An isoleucine on an exposed β-strand marks the centre of this site on the bacterial small ribosomal subunit protein uS5. Charged side chains lie along the same strand, and helices bearing both hydrophobic and basic residues flank it. The binder is a helical miniprotein of 63 residues.

Target sequence: MMRKNFENEKSSFREELLQIKRVSKKTKGGNSISFTALMIVGDSNMGVGIGKGRALDVKSAIKKAVVIARKNIVKIELTEGTIPHEVSAKFKSVKVLLRPAPKGAGIIAGGAVRPIAEIVGIKNLSAKIIGSSNKEVCANATLMALKKLVSVDKLKGKAK

Starting binder sequence: DSDEIEFKLAKRIQRLLDKQYENGGNEKIVRMLYEAISILIEEDFDEEDRKEIIKILKKVEKQ

Backbone model:
């Protein structure tokens, strides 16, 4: 009954695997194996989250990472398919610089910046990554930079 | 083991996504890879689901 009002569409959540690792640890009884997964999730409303999960099997590690990423979704301020202004952030040994780009430029970015930009709905962006190419560090630096967009304009509560 | 097979599937999906983003990304292929992830994490994941993922991955790799 209540479900018929759905237009629809399948979940608007998108879930992307950035990295899956097998982790071997020494224990008193021998080695133990676990898996870590790094996931990003996006909604159709400019939200993006990142999560890392660890479990004894791959499916559980990914599911945990998705749960964490969904809890961490933040809405990112975008304008006209790009970001409203230049931002940068440093996380550990990585600095990420993000710049607006004109319509038609596409996403010029490497590493973990590109999948994050695409999943949040950015169409045009220029990015530089300075430092390590570690995906987790780059992804965190990218989100730190994108969050500054949200914190800038909000504006006083008068969003409209 | 089943853990090893699932790890290899997840890793293969990761590599294909990385390749797409290096090459500018084909939206259709990226969506197929998203679907493969969605199947991988289904609550009742079984052998038919594994075969479906492999079918998707082979189709992507032919692109």
């Amino acid at each position: 009954m209540m479900r018929k009002n759905f237009e629809n569409e399948k979940s608007s959540f998108r879930e992307e695997l950035l990295q899956i690792k097998r982790v071997s640890k020494k224990t008193k009884g021998g080695n133990s194996i676990s898996f870590t997964a790094l996931m990003i999730v996006g909604d159709s409303n400019m939200g993006v989250g990142i999560g890392k999960g660890r479990a004894l099997d791959v499916k559980s590690a990914i599911k945990k990472a998705v749960v964490i990423a969904r809890k961490n979704i933040v809405k990112i301020e975008l304008t006209e398919g790009t970001i409203p202004h230049e931002v940068s952030a440093k996380f550990k040994s990585v600095k990420v610089l993000l710049r607006p780009a004109p319509k038609g430029a596409g996403i010029i970015a490497g590493g973990a910046v590109r999948p994050i930009a695409e999943i949040v709905g950015i169409k045009n962006l220029s990015a530089k990554i300075i430092g390590s190419s570690n995906k987790e560090v780059c992804a965190n630096a990218t989100l730190m930079a994108l969050k500054k967009l949200v914190s800038v304009d909000k504006l006083k509560g008068k969003a409209k | 083991d089943s853990d090893e097979i699932e790890f290899k599937l997840a890793k293969r999906i990761q590599r294909l996504l990385d390749k797409q983003y290096e090459n500018g990304g084909n939206e259709k292929i990226v969506r197929m890879l998203y679907e493969a992830i969605s199947i991988l994490i289904e609550e009742d994941f079984d052998e038919e689901d594994r075969k479906e993922i492999i079918k998707i991955l082979k189709k992507v790799e032919k692109q």

All structures and binding effects described here are computed rather than measured, and they may be mistaken. In the starting model, the binder's first helix lies along the target strand carrying that isoleucine, I20, while its second helix spans from target E16 to target I62. Each variant is compared with the parent sequence, meaning the best design so far, and substitutions always refer to the binder.

The first variant combines D18->M and E43->Y. Binder D18 forms a salt bridge with target K135, and the loop residue E43 hydrogen-bonds to the backbone of target K59. Predicted binding is weaker, and both substitutions are discarded. The variant cannot be placed reliably on the target, although removing acidic groups near lysines is a plausible cost.

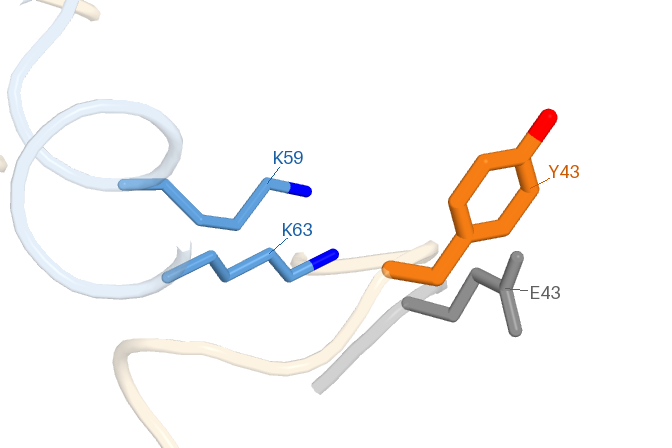
E43->Y near target K59 and K63, with the variant laid onto the earlier design's pose, the old side chain in gray, the new one in orange and target residues in blue. Only one of the repeated predictions is pictured each time, with dashes for its possible hydrogen bonds; the discussion ignores those that don't recur across predictions.

E6->I and F7->M alter neighbours in the first helix. Binder E6 rests against target V58, while F7 sits among target I20, K21, R22, F35 and V58. The modelled interaction gets weaker, so the parent sequence stays. No dependable pose emerges; methionine may fill the site less well than a flat ring, but the two effects cannot be separated.

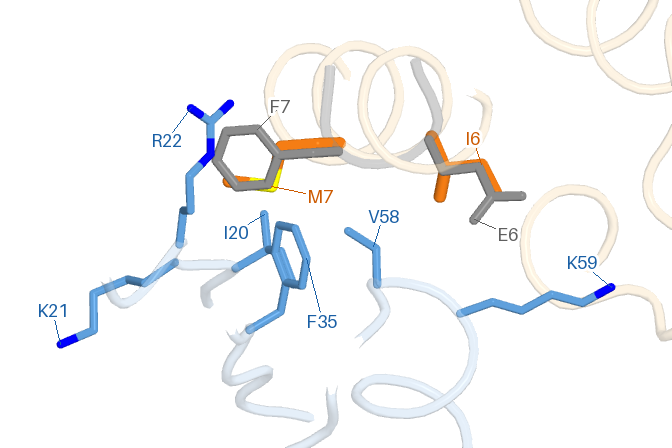
F7->M and E6->I beside target I20, R22, F35 and V58.

I41->L moves a branch point in a side chain that lies against target I62 and K63. The substitution is predicted to be harmless, but it is not retained. The pose is uncertain, so this says little about how leucine fits.

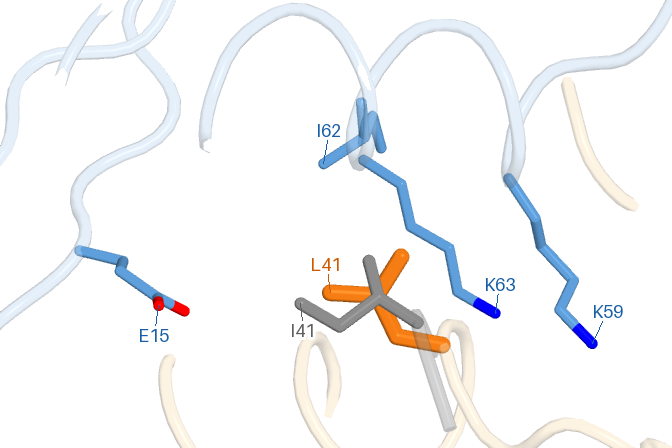
I41->L beside target K59, I62 and K63.

L17->I and I37->L exchange similar side chains. Binder L17 contacts target E16, and binder I37 contacts target E16 and L17. Predicted binding is about the same, and neither is kept. The new I17 only grazes the strand, whereas L37 still meets target L17, which may be enough to preserve the fit.

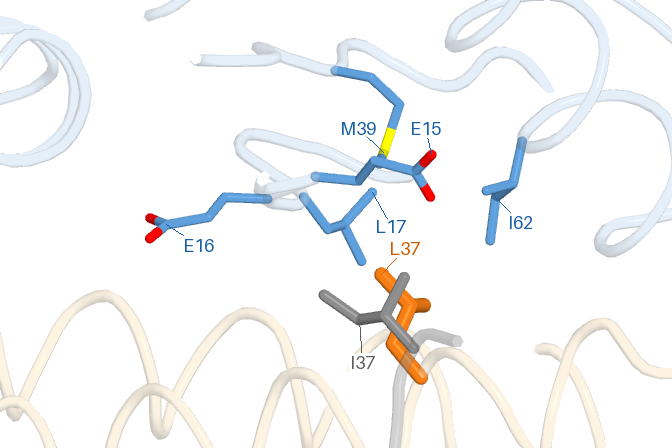
I37->L near target E16, L17, M39 and I62.

L9->F is paired with K11->M. Binder L9 has no lasting contact with the target, while K11 leans on target I20 and hydrogen-bonds to its backbone. The modelled interface is essentially unchanged, and the parent sequence stands. F9 stays clear of the target, M11 keeps the packing without the hydrogen bond, and binder Y34 gains contact with target E15. The lysine's polar tip therefore seems dispensable in this combination.

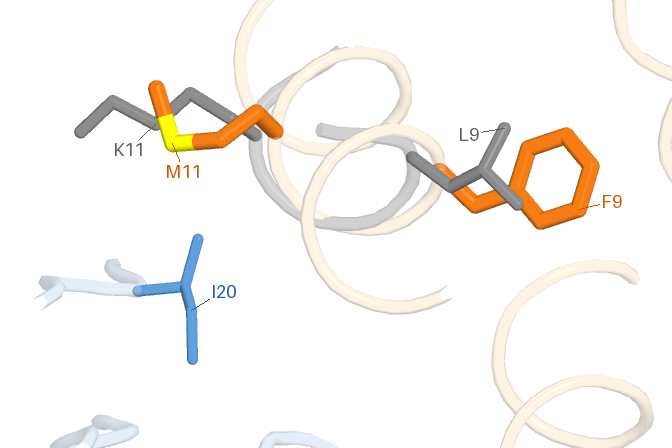
K11->M and L9->F, with target I20 drawn.

Y34->R replaces a tyrosine in the second helix that lies against target R14 and E16 and hydrogen-bonds to the latter. The modelled interaction gets much stronger, and this variant becomes the parent sequence. R34 forms a salt bridge with target E16, stays against R14 and reaches I119. The charge pair and added packing probably outweigh repulsion from target R14.

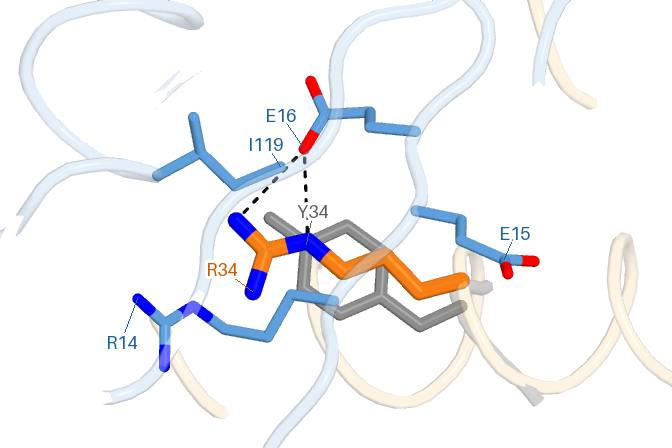
Y34->R among target R14, E15, E16 and I119.

I37->S puts a small polar residue where isoleucine contacts target L17. This is predicted to be very harmful and is not adopted. Serine scarcely reaches target E15, E16 or L17, and binder I41 loses contact with target K63. A hydrophobic side chain here seems to help seat the second helix.

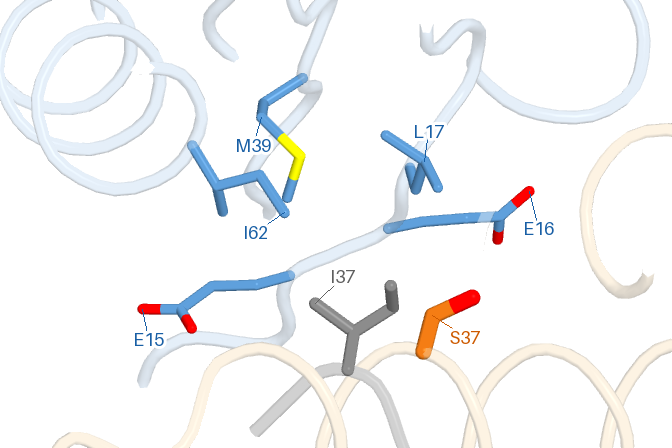
I37->S near target E15, E16, L17 and I62.

F7->D substitutes a carboxylate for the ring held among target I20, K21, R22, F35 and V58. Predicted binding is far weaker, and F7 stays. The model gives no trustworthy placement. Despite the basic residues nearby, this site probably needs a broad nonpolar surface, which a short, charged side chain cannot supply.

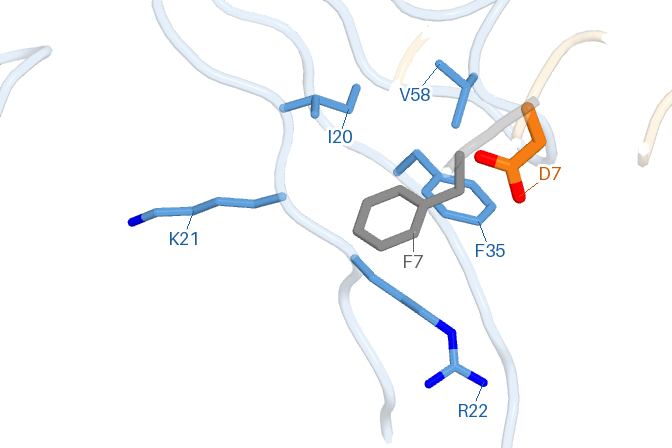
F7->D among target I20, K21, R22, F35 and V58.

In the variant carrying Q14->I and E42->V, two polar residues become hydrophobic. Binder Q14 contacts target Q19 and hydrogen-bonds to the backbone of target I20; E42 contacts target K4 and makes a backbone hydrogen bond with target K59. The modelled interface deteriorates sharply, and the pair is dropped. I14 lies along target L17 through I20 but cannot make the hydrogen bond, and V42 only brushes the target. Binder K11 also loses its bond to target I20, and R34 its packing on target E16. Added hydrophobic contact apparently fails to repay these losses, though either substitution could be responsible.

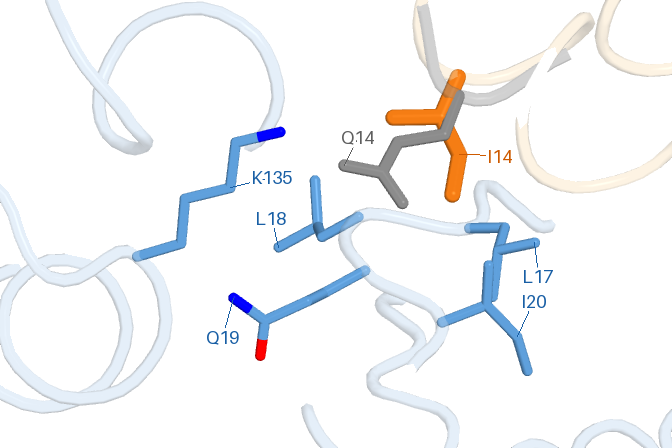
Q14->I along target L17, L18, Q19 and I20.

R34->L comes with D44->G. Binder R34 bridges to target E16 and contacts R14 and I119, while D44 is at the fringe of target K4 and K59. Together they are predicted to be strongly harmful, leaving the parent sequence in place. L34 still touches target R14 and E16 but has neither the salt bridge nor the I119 contact, and G44 makes no stable contact. Binder L17, I41 and E43 also lose interactions. The missing charge is a likely cause, although glycine may loosen the loop as well.

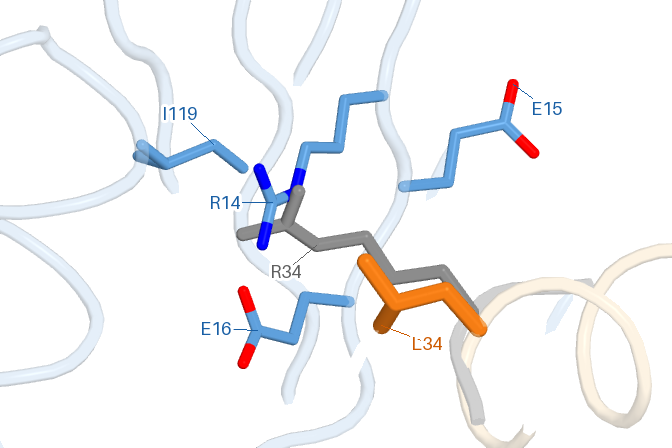
R34->L among target R14, E16 and I119.

A10->V and R34->P change an alanine that touches target I20 and the arginine paired with target E16. The modelled interaction gets weaker, and neither is carried forward. V10 extends to target L17, V58 and I62, but P34 hardly touches even target E15, and binder E43 loses its bond to target K59. Proline removes the salt bridge and can distort a helix, so it may mask any benefit from valine.

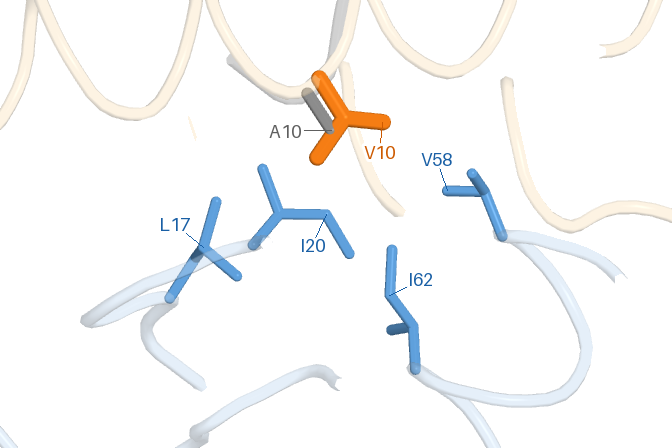
A10->V among target L17, I20, V58 and I62.

I37->W and I41->M replace the isoleucines that contact, respectively, target L17 and target I62 and K63. Predicted binding is much weaker, so both isoleucines remain. W37 additionally reaches target M39 and I62, M41 keeps the old partners, and binder E6 and L40 engage target K59. However, binder A10 loses contact with target I20, and binder L17 and R34 no longer pack against target E16. The bulky ring may lever the binder away from the strand, though it is not tested alone.

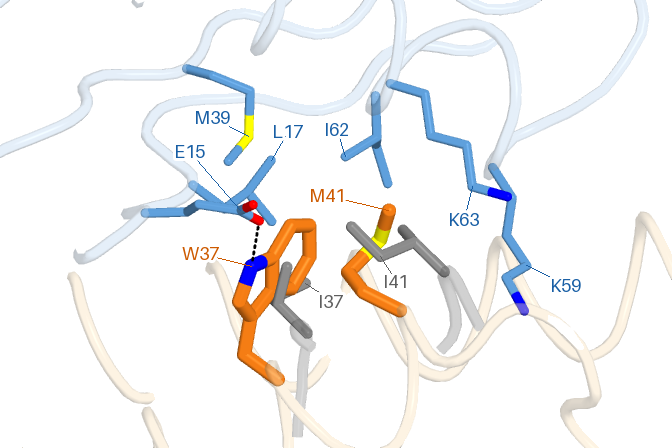
I37->W and I41->M near target L17, M39, I62 and K63.

I41->L is now applied to the parent sequence containing R34, where I41 still contacts target I62 and K63. Here the substitution is predicted to be harmful, and it is rejected. Leucine keeps both partners, but binder R34 loses its packing against target E16. A subtle shift of the helix might matter more with arginine at 34, which would fit the earlier neutral, if uncertain, result.

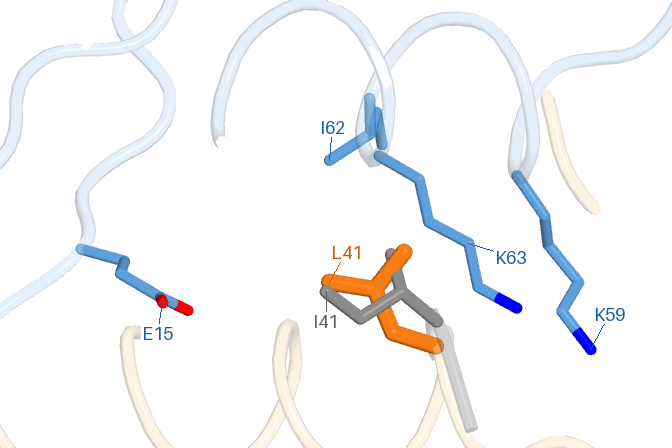
I41->L beside target E15, K59, I62 and K63.

D3->N is combined with S38->R. Binder D3 contacts target F35 and, in the starting model, lies near the like-charged target D57; S38 only skims target E15. The modelled interface improves, and both substitutions enter the parent sequence. N3 touches target F35 and D57 and hydrogen-bonds to the backbone of L56. R38 forms a salt bridge with target E15 and a hydrogen bond to the backbone of F13. Relief of repulsion and new polar contacts could each contribute.

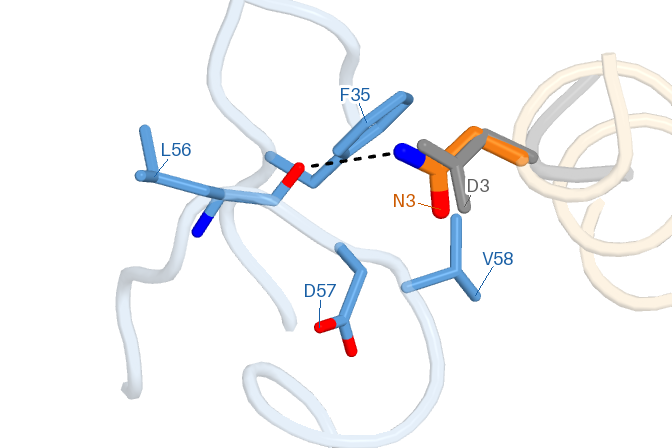
D3->N beside target F35, L56, D57 and V58.

L9->F returns alongside F45->Y. Binder L9 makes no persistent target contact, and the loop residue F45 just grazes target K59. The pair is predicted to be helpful and is carried forward. F9 remains away from the target and Y45 is as peripheral as its predecessor, so the contacts do not explain the gain.

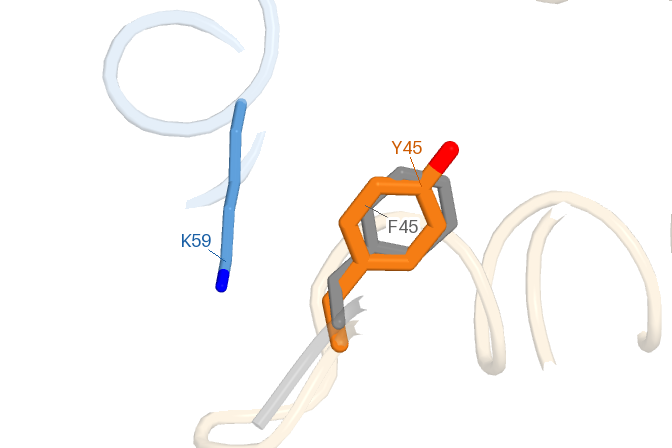
F45->Y near target K59.

E35->R reverses the charge of a second-helix residue with no regular partner on the target. Predicted binding hardly changes, and E35 is kept. The arginine finds no partner either, consistent with a position outside the interface.

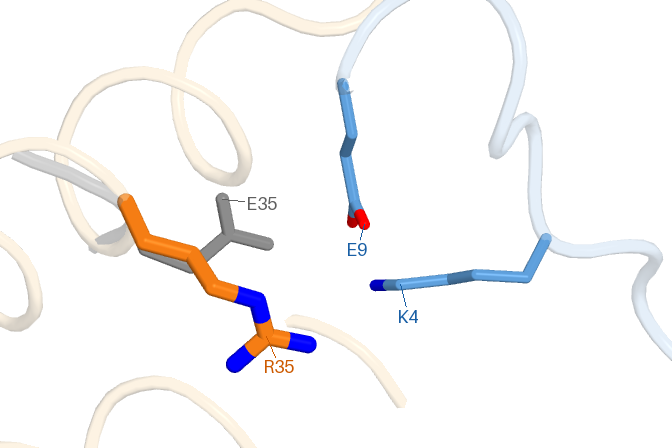
E35->R with target K4 and E9.

E6->M and R38->K affect a glutamate resting on target V58 and an arginine that, in the current model, merely brushes target K10. The modelled interaction holds level, and the parent sequence is unchanged. M6 still contacts target V58, K38 hydrogen-bonds to the backbone of target F13, and binder G24 and E43 gain backbone hydrogen bonds with target R114 and K59, respectively. Both positions appear to tolerate another long side chain.

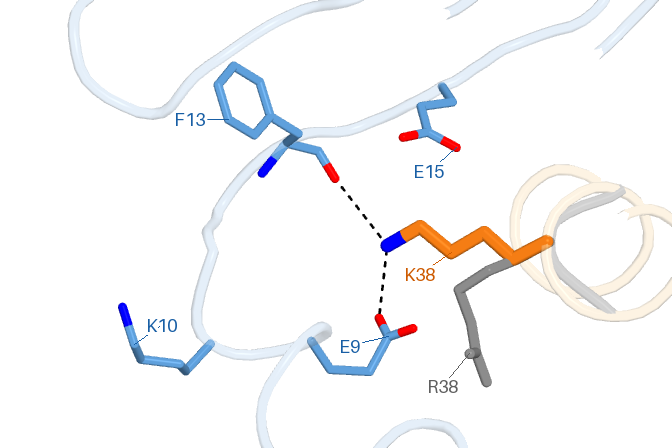
R38->K near target E9, K10, F13 and E15.

L17->M is paired with E48->D. Binder L17 contacts target E16, while E48, in the third helix, has no sustained target contact. The combination is predicted to be harmless but is not adopted. M17 preserves the packing, D48 stays uninvolved, and binder G24 gains a backbone hydrogen bond with target R114. These conservative changes probably leave the fit much as it was.

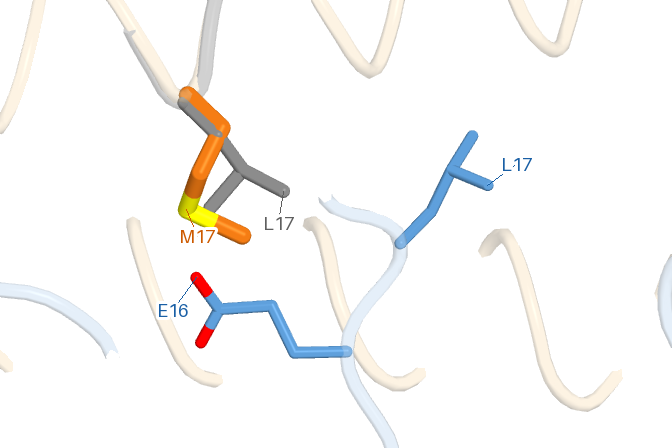
L17->M beside target E16 and L17.

The best design overall carries D3->N, L9->F, Y34->R, S38->R and F45->Y. Its predicted binding is far stronger than that of the starting design, and its interface is modelled with confidence.

Final binder sequence: DSNEIEFKFAKRIQRLLDKQYENGGNEKIVRMLREAIRILIEEDYDEEDRKEIIKILKKVEKQ

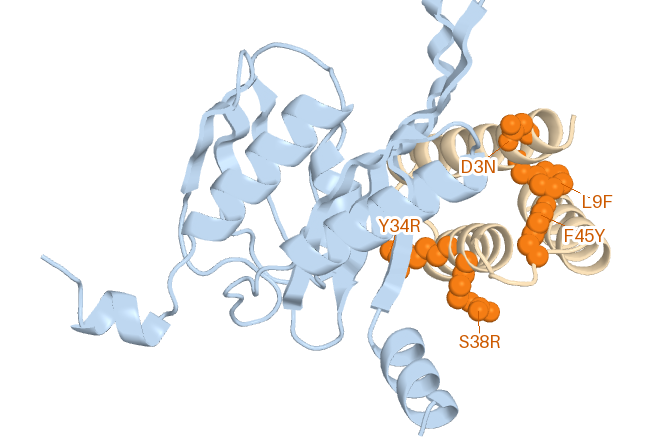
The final complex, with the target in pale blue, the binder in pale orange and the side chains that differ from the start as orange spheres.

The predictions favor a binder that covers the target's hydrophobic patches and pairs with the polar groups around them. On the first helix, this means an aromatic F7 between target I20, F35 and V58, with Q14 hydrogen-bonding to the backbone of target I20. Binder E4 and D18 pair with target R22 and K135, and Y21 links target E16 to R114, P115 and E118, although E4 and Y21 are never varied. On the second helix, the clearest preference is for arginine at 34, long enough to pair with target E16 and reach I119. Medium-sized aliphatic residues suit 37 and 41, against target L17, I62 and K63, with isoleucine preferred at 41. The following loop, through E42 and E43, meets target K59 and K63.

Support for N3, R38, F9 and Y45 comes only from paired substitutions, and the salt bridge made by R38 does not persist in the final model. The predictions argue against an acid at 7 and a small polar residue at 37. Less directly, they disfavor leucine or proline at 34, great bulk at 37, and trading polar contacts for additional hydrophobic surface.